Mutations in a nanobody against an HTH tetR-type domain-containing protein

Target, an HTH tetR-type domain-containing protein from Myxococcia: MSLICQSVIMRNPSDPKREAILAASLVQFSRYGYRRTSMADIAKETGSSRASLYSYFENKEEIFRSLSGMLHEQSLAKAESSLKEAASGHPIASCIEEAILGRFTSFHKIVSQSAHGAEIYDENNRLCGELVVSSSARFREMLTKALSAATRAGEIDLRSAGLTAPSAAELIHLSATGLKQHAPDVETLEKRVRSFVRVFFAGLAR

Starting nanobody, numbered sequentially rather than by an antibody scheme: QVQLVETGGGLVQPGGSLRLSCTASGFTGNPLYMTWYRQAPGKQRELVAVIFEDGSLANYTDSVRGRFTISRDNTKNMVYLQMNSLKPEDTAVYYCNVGSSSSWGQGTQVTVSS

The two are predicted to dock like this:
């Protein structure tokens, strides 16, 4: 469940101004580009004074890192929710398909739906590399847990494929990373992920 | 090509309410975010509100926070703006947008006047 789901339930976090700044900054970076956007532009977009903006963020790099962090957390929450459906009896292949899409779709939309998407992608890698690494590790841990549970339940057979749950999770993550980087839009990403998952799990069902 | 059609504007007295609607067509899939902007005569277009795909990140410029509510219907690619406690300063043409589209609709006029 994301922070915004809490606000939709009628109770906001104690820092709604910070979230407003992050949301407006995403709109600004998407429309005009990261490099062309100044702190003054962001303050204007939020209707805030510069002094108010600076009370939350020292510079636009900090805003970008915070925005990236928020988006990663939201994507991981979506992935976790999808994987929890396996405990409700949904097939593990379907849960992992939805988890991959939940993990990657928001960032892919930013890249594919924005005139400045390539710049945002490059800046995310340059400014937020350690966050990308830590978020990816958390996603692999979620996949490992789900694959372990599916194996214990007898739904899949990793051993016959020469895999452990961690190594299968790593293969899934690395493959999905490749699929997103070459997809020109979300529909293509979804089609590729669906095909990949189908083939991957066919190899585990024997 | 993205096409945007705004409706729901009108003349209203201070303190009144209006509900704006926007239909987006020609956009494939669900946009990551949808926005409302407004433009008063002689002024630059300014962001009013933004809402992200699942409705969970709805945010507003300071001048409308607490008075306006943005919402969206992903099944119809529609975005709405409920405007309450309207003030003369809210007088403007209101425009929606999807993602960072360079296409704009004709907008819908909101006039708040006693």
């Amino acid at each position: 469940m994301s922070l915004i789901c809490q606000s939709v339930i009628m109770r906001n976090p104690s820092d709604p101004k910070r979230e407003a700044i992050l949301a407006a900054s995403l709109v600004q970076f998407s429309r005009y580009g990261y490099r062309r956007t100044s702190m003054a532009d962001i303050a204007k977009e939020t209707g805030s004074s510069r002094a108010s903006l600076y009370s939350y963020f020292e510079n636009k790099e900090e805003i970008f890192r915070s925005l990236s962090g928020m988006l990663h957390e939201q994507s991981l929450a979506k992935a976790e929710s999808s994987l929890k459906e396996a405990a409700s009896g949904h097939p593990i292949a379907s849960c992992i398909e939805e988890a991959i899409l939940g993990r990657f779709t928001s960032f892919h939309k930013i890249v594919s739906q924005s005139a400045h998407g390539a710049e945002i992608y490059d800046e995310n890698n340059r400014l937020c590399g350690e966050l990308v690494v830590s978020s990816s590790a958390r996603f692999r841990e979620m996949l490992t847990k789900a694959l372990s549970a599916a194996t214990r339940a007898g739904e899949i057979d990793l051993r016959s494929a020469g895999l452990t749950a961690p190594s299968a999770a790593e293969l899934i993550h690395l493959s999905a990373t490749g699929l997103k980087q070459h997809a020109p839009d979300v529909e293509t990403l979804e089609k590729r992920v669906r095909s990949f998952v189908r083939v991957f799990f066919a190899g585990l069902a024997r | 090509q993205v096409q945007l059609v705004e409706t729901g504007g009108g003349l209203v007295q201070p303190g009144g309410s209006l509900r704006l609607s926007c239909t987006a067509s020609g956009f494939t899939g669900n946009p990551l975010y949808m926005t409302w902007y407004r433009q008063a005569p002689g002024k630059q277009r300014e962001l009013v509100a933004v809402i992200f795909e699942d409705g969970s990140l709805a945010n507003y410029t300071d001048s409308v926070r607490g008075r306006f509510t943005i919402s969206r219907d992903n099944t119809k690619n529609m975005v709405y703006l409920q405007m309450n406690s309207l003030k003369p300063e809210d007088t403007a043409v209101y425009y929606c947008n999807v993602g960072s589209s360079s296409s704009w609709g004709q907008g819908t006029q909101v006039t708040v006047s006693s």

All structures and outcomes here were predicted by computer, not measured in an assay.

1. Ser100Asp, in CDR3, was predicted to diminish binding relative to the starting design and was not kept. The serine had rested against target Ser30 and Arg31 and hydrogen-bonded to the backbone of target Gln113. With aspartate, the nanobody could not be placed reliably. A nearby arginine might seem to invite an acid, but a carboxylate cannot donate a hydrogen bond as a hydroxyl can, and it is costly to bury. Either could account for the loss.

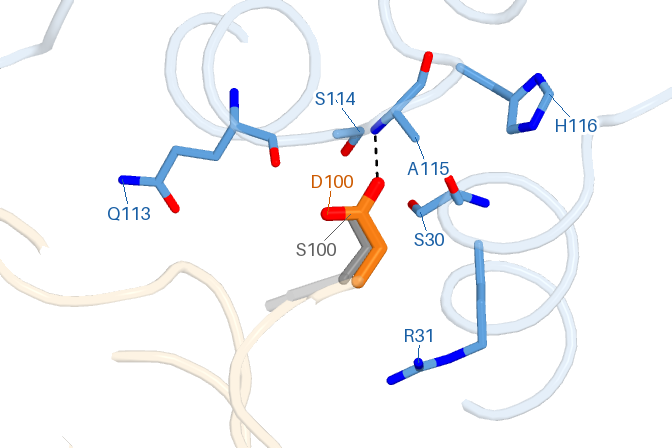
Ser100Asp near target Ser30, Arg31 and Gln113, with the old side chain in gray, the new one in orange and target residues in blue. In every panel, a dashed line is a polar contact in that particular model; the text follows the consensus of the predictions, so the two can differ.

2. Phe52Tyr, in CDR2, made predicted binding much weaker than that of the starting design. The phenylalanine had lain against Ala23 and Leu26 on a target helix, whereas the mutant had no dependable binding mode. Tyrosine adds only a hydroxyl, so this nonpolar patch probably offered neither the room nor a partner for a polar ring tip.

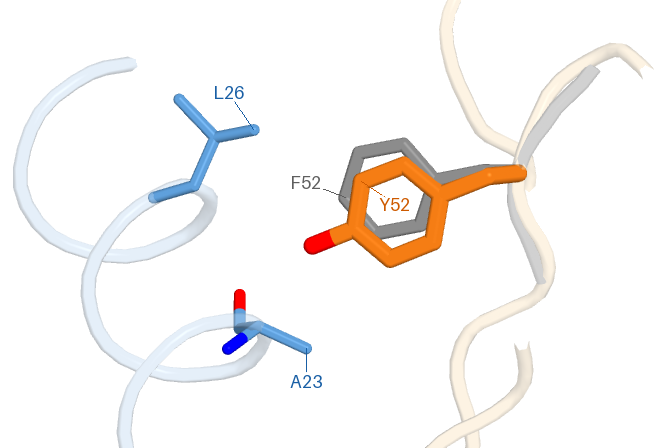
Phe52Tyr, overlaid on the earlier design's pose, with target Ala23 and Leu26.

3. The Ser100Gln design was predicted to bind more weakly than the starting nanobody. Glutamine still touched target Gln113, but it gave up the serine's hydrogen bond to that backbone and its contacts with target Ser30 and Arg31. Since a neutral replacement also did harm, the position seemed to depend on serine's small size and well-placed hydroxyl.

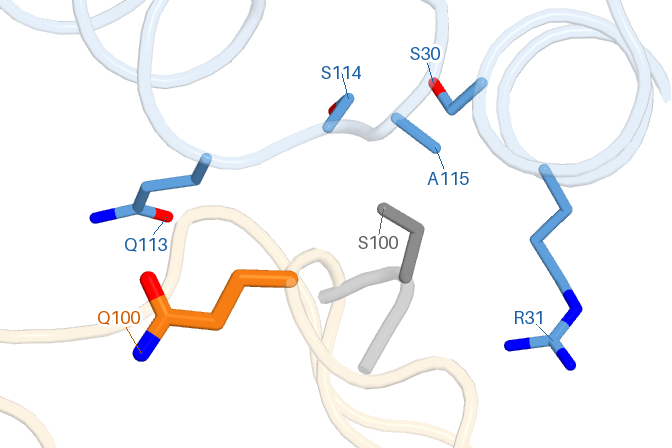
Ser100Gln beside target Ser30, Arg31, Gln113, Ser114 and Ala115.

4. Phe52Ala brought a large predicted loss against the starting design. The ring that had covered target Ala23 and Leu26 was gone, and the modelled complex became uncertain. A methyl group was presumably too short to reach this hydrophobic surface.

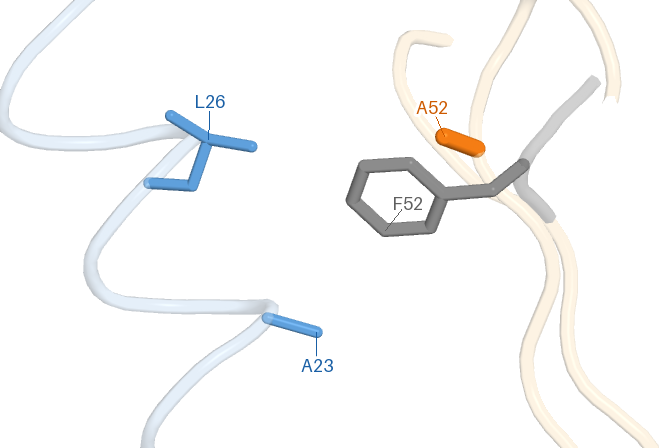
Phe52Ala with target Ala23 and Leu26.

5. Thr28Ile, in CDR1, was predicted to impair binding severely and was dropped. The threonine had only grazed target Glu187, and the mutant gave no trustworthy structure to inspect. So slight a contact did not explain so large an effect.

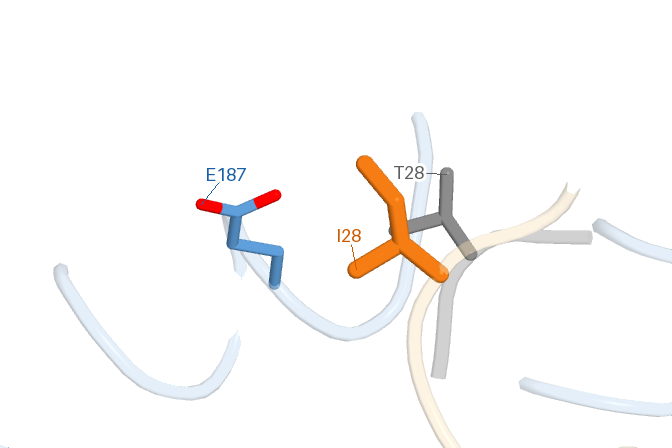
Thr28Ile, superimposed on the earlier design's pose, near target Glu187.

6. Asn59Ile, in CDR2, left predicted binding about the same, so the asparagine stayed. It had contacted target Glu19, Ala20 and Ala23 and hydrogen-bonded to the Ala20 backbone, while isoleucine kept only the packing against the alanines. Binder Leu57 also lost touch with target Met70, and binder Thr61 lost its hydrogen bond to the backbone of target Thr46. Either these interactions contributed little, or a more hydrophobic contact with the alanines made up for them.

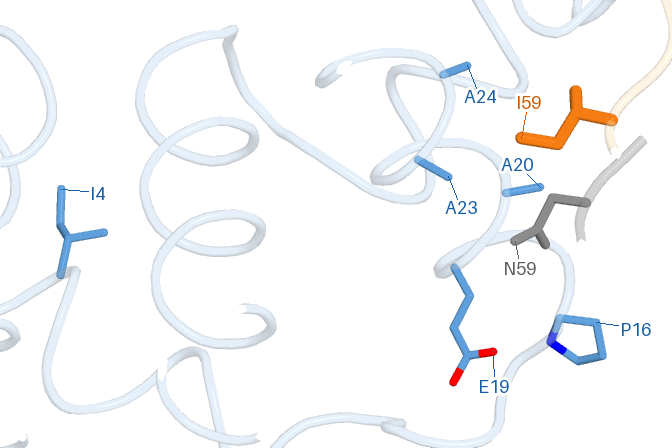
Asn59Ile among target Pro16, Glu19, Ala20 and Ala23.

7. Ser56Leu, also in CDR2, made no appreciable difference to predicted binding and was not carried forward. Neither side chain engaged the target consistently, so the added hydrophobic bulk apparently had nothing to settle against. A hydrogen bond appeared elsewhere, between binder Tyr33 and target Ser30, without a net benefit.

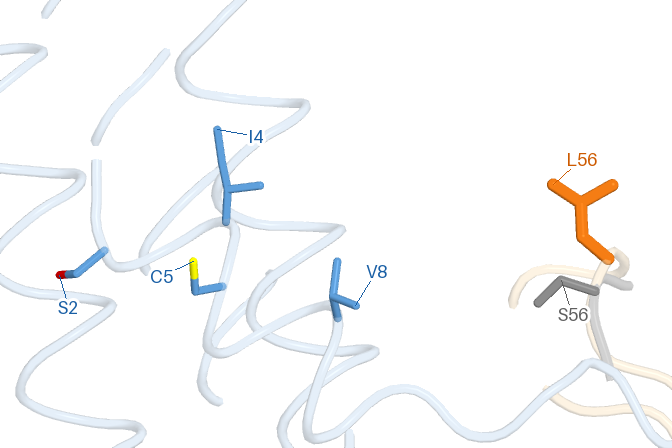
Ser56Leu with target Ser2, Ile4, Cys5 and Val8.

8. With Leu32Gln, in CDR1, predicted binding was far weaker than for the starting design. The leucine had nestled against target Ser106, Lys109 and Ile110, its backbone hydrogen-bonded to target Gln113. The glutamine design found no well-defined position on the target. Because the two side chains are broadly similar in size, the likely problem was a polar amide in a site suited to hydrocarbon.

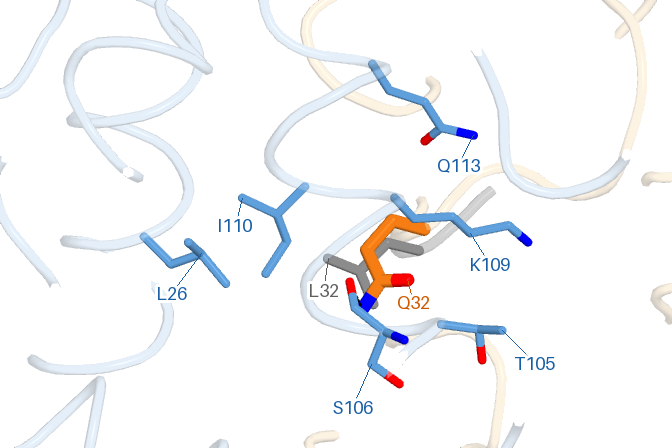
Leu32Gln amid target Leu26, Ser106, Lys109, Ile110 and Gln113.

9. Ser101Asp, in CDR3, was predicted to be roughly neutral and was not retained. The serine had hydrogen-bonded through its backbone to target Arg31, whereas the aspartate made no lasting contact, even with that arginine. Meanwhile, binder Glu53 gained a salt bridge to target Lys78, which may have offset the missing bond.

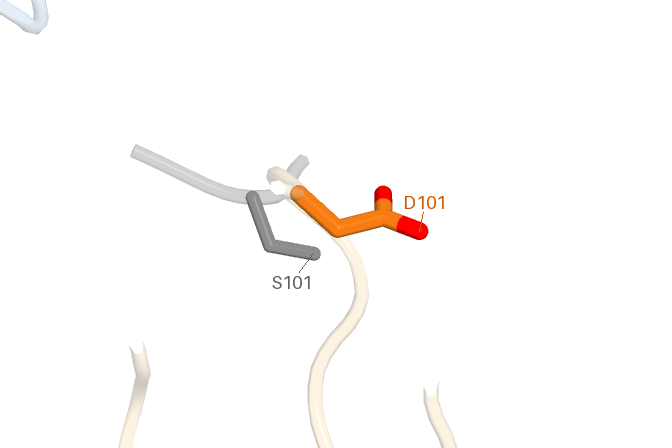
Ser101Asp, with no target residue near enough to be drawn.

10. Thr35Ser, in CDR1, was predicted to diminish binding, leaving the starting nanobody as the best design so far. Threonine had brushed target Val27, and serine no longer held that contact. The missing methyl group may also have supported neighbouring binder residues, since the contact alone seemed too light to explain the loss.

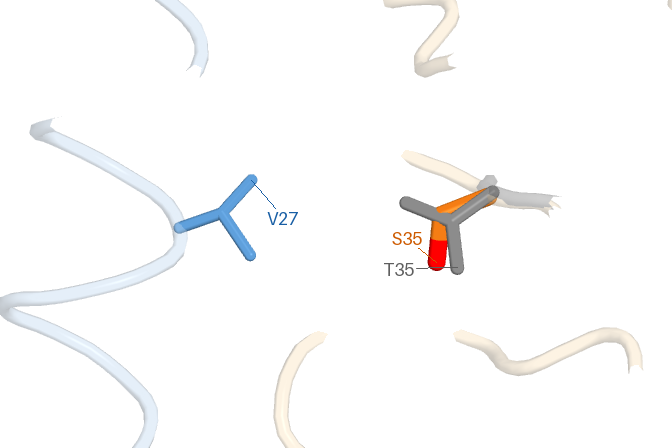
Thr35Ser and target Val27.

11. Leu32Phe was predicted to boost binding, and this became the best design so far. Phenylalanine preserved the leucine's contacts with target Ser106, Lys109 and Ile110 and the backbone hydrogen bond to Gln113, while also reaching target Leu26 and Leu71. Nearby, binder Tyr33 gained a hydrogen bond to target Ser30, and binder Glu53 a salt bridge to target Lys78. Each of those polar contacts had appeared before without a net gain, which pointed to fuller occupation of a hydrophobic pocket as the main cause. That reading also fitted the predicted loss with glutamine.

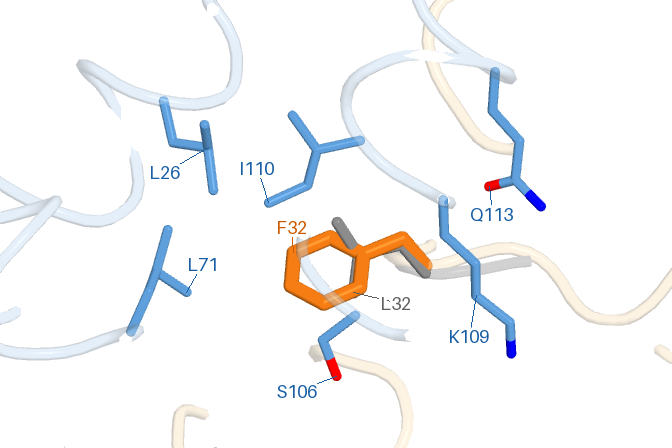
Leu32Phe surrounded by target Leu26, Leu71, Ser106, Lys109, Ile110 and Gln113.

12. Adding Phe52Trp to the Phe32 design gave a further predicted gain, and both mutations were carried forward. Where phenylalanine had met target Ala23 and Leu26, the indole left Ala23, kept Leu26 and extended to Leu67, Met70, Leu71 and Gln74 on another helix. Its neighbours adjusted as well. Binder Tyr33 exchanged its hydrogen bond to target Ser30 for packing against Leu26 and Ser30, binder Val50 lost contact with target Val27, and binder Asn59 moved its hydrogen bond from the backbone of target Ala20 to that of Pro16. Taken with the alanine and tyrosine results, though those came before Phe32 was present, this suggested a site that favored a broad aromatic face without a projecting hydroxyl.

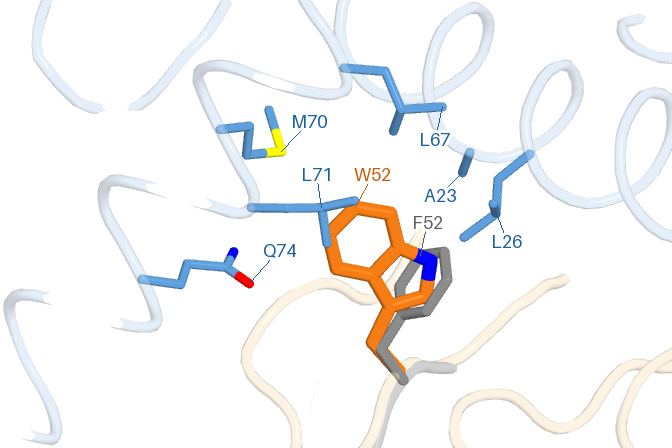
Phe52Trp with target Ala23, Leu26, Leu67, Met70, Leu71 and Gln74.

13. The Tyr33Met design was predicted to bind about as tightly as the best design so far, and tyrosine remained at this CDR1 position. Methionine held the contacts with target Leu26 and Val27 but not Ser30, while binder Trp104 came to lie against target Arg31. A flexible nonpolar chain seemed to cover this patch about as well as a ring.

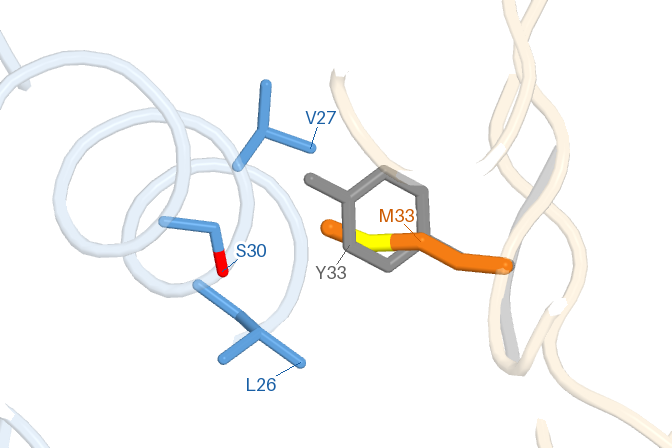
Tyr33Met next to target Leu26, Val27 and Ser30.

14. Asn59Ser was predicted to improve binding, and it joined Phe32 and Trp52 in the best design so far. The asparagine had touched target Glu19 and Ala20 and hydrogen-bonded to the Pro16 backbone. Serine touched only Ala20, and binder Leu57 lost its contact with target Ala23, so the contacts offered no direct explanation. A smaller residue may have let the nanobody sit more comfortably against this helix. That would be consistent with the bulkier isoleucine bringing no gain, although it was tried in the starting design.

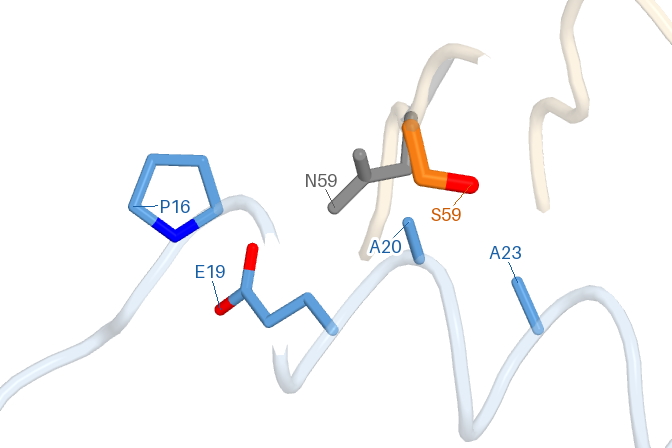
Asn59Ser alongside target Pro16, Glu19, Ala20 and Ala23.

15. Leu57Tyr, in CDR2, was predicted to weaken binding greatly compared with the best design so far, and it was discarded. Tyrosine kept the leucine's contacts with target Glu19 and Met70, reached Ala23 and hydrogen-bonded to the Glu19 backbone. Hydrogen bonds also formed between the backbone of binder Gly29 and target Glu187, and between binder Ser59 and the backbone of target Ala20. None of this accounted for the loss. Perhaps the larger ring strained the fit, at a cost the added contacts could not repay.

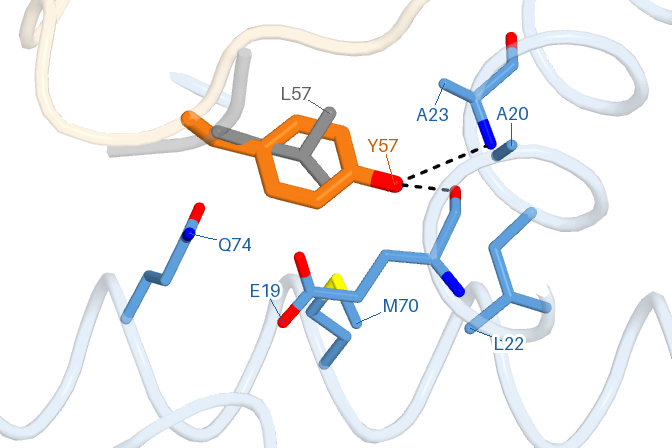
Leu57Tyr near target Glu19, Ala20, Ala23 and Met70.

The best design overall was Leu32Phe + Phe52Trp + Asn59Ser, which was predicted to bind much more tightly than the starting nanobody and had a confidently modelled interface.

Final sequence: QVQLVETGGGLVQPGGSLRLSCTASGFTGNPFYMTWYRQAPGKQRELVAVIWEDGSLASYTDSVRGRFTISRDNTKNMVYLQMNSLKPEDTAVYYCNVGSSSSWGQGTQVTVSS

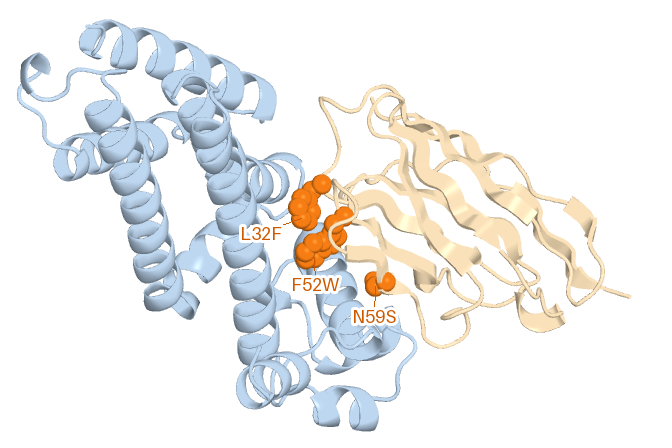
The whole final complex, with the target in pale blue, the binder in pale orange and the side chains of Phe32, Trp52 and Ser59 as orange spheres.

Against this target, the predictions favored large aromatic side chains at binder positions 32 and 52. Phe32 and Trp52 both reached target Leu26 and Leu71, forming the apparent hydrophobic core of the interface, and either tyrosine or methionine at position 33 covered the adjoining surface. Small hydroxyl side chains did best at position 59, against target Ala20, and at position 100, where serine hydrogen-bonded to the backbone of target Gln113 and Ala115. The final model also had salt bridges from binder Glu53 to target Lys78 and Lys109, from binder Asp54 to Lys78, and from binder Asp62 to target Lys17, though no mutation tested those acids.

The predictions disfavored a polar amide at binder position 32, truncation or a ring hydroxyl at 52, larger polar residues at 100 and tyrosine at 57. They also favored keeping binder Thr28 and Thr35, despite their faint contacts. Overall, fitting the side chain to the target's hydrophobic surface was a better guide to predicted binding than adding hydrogen bonds.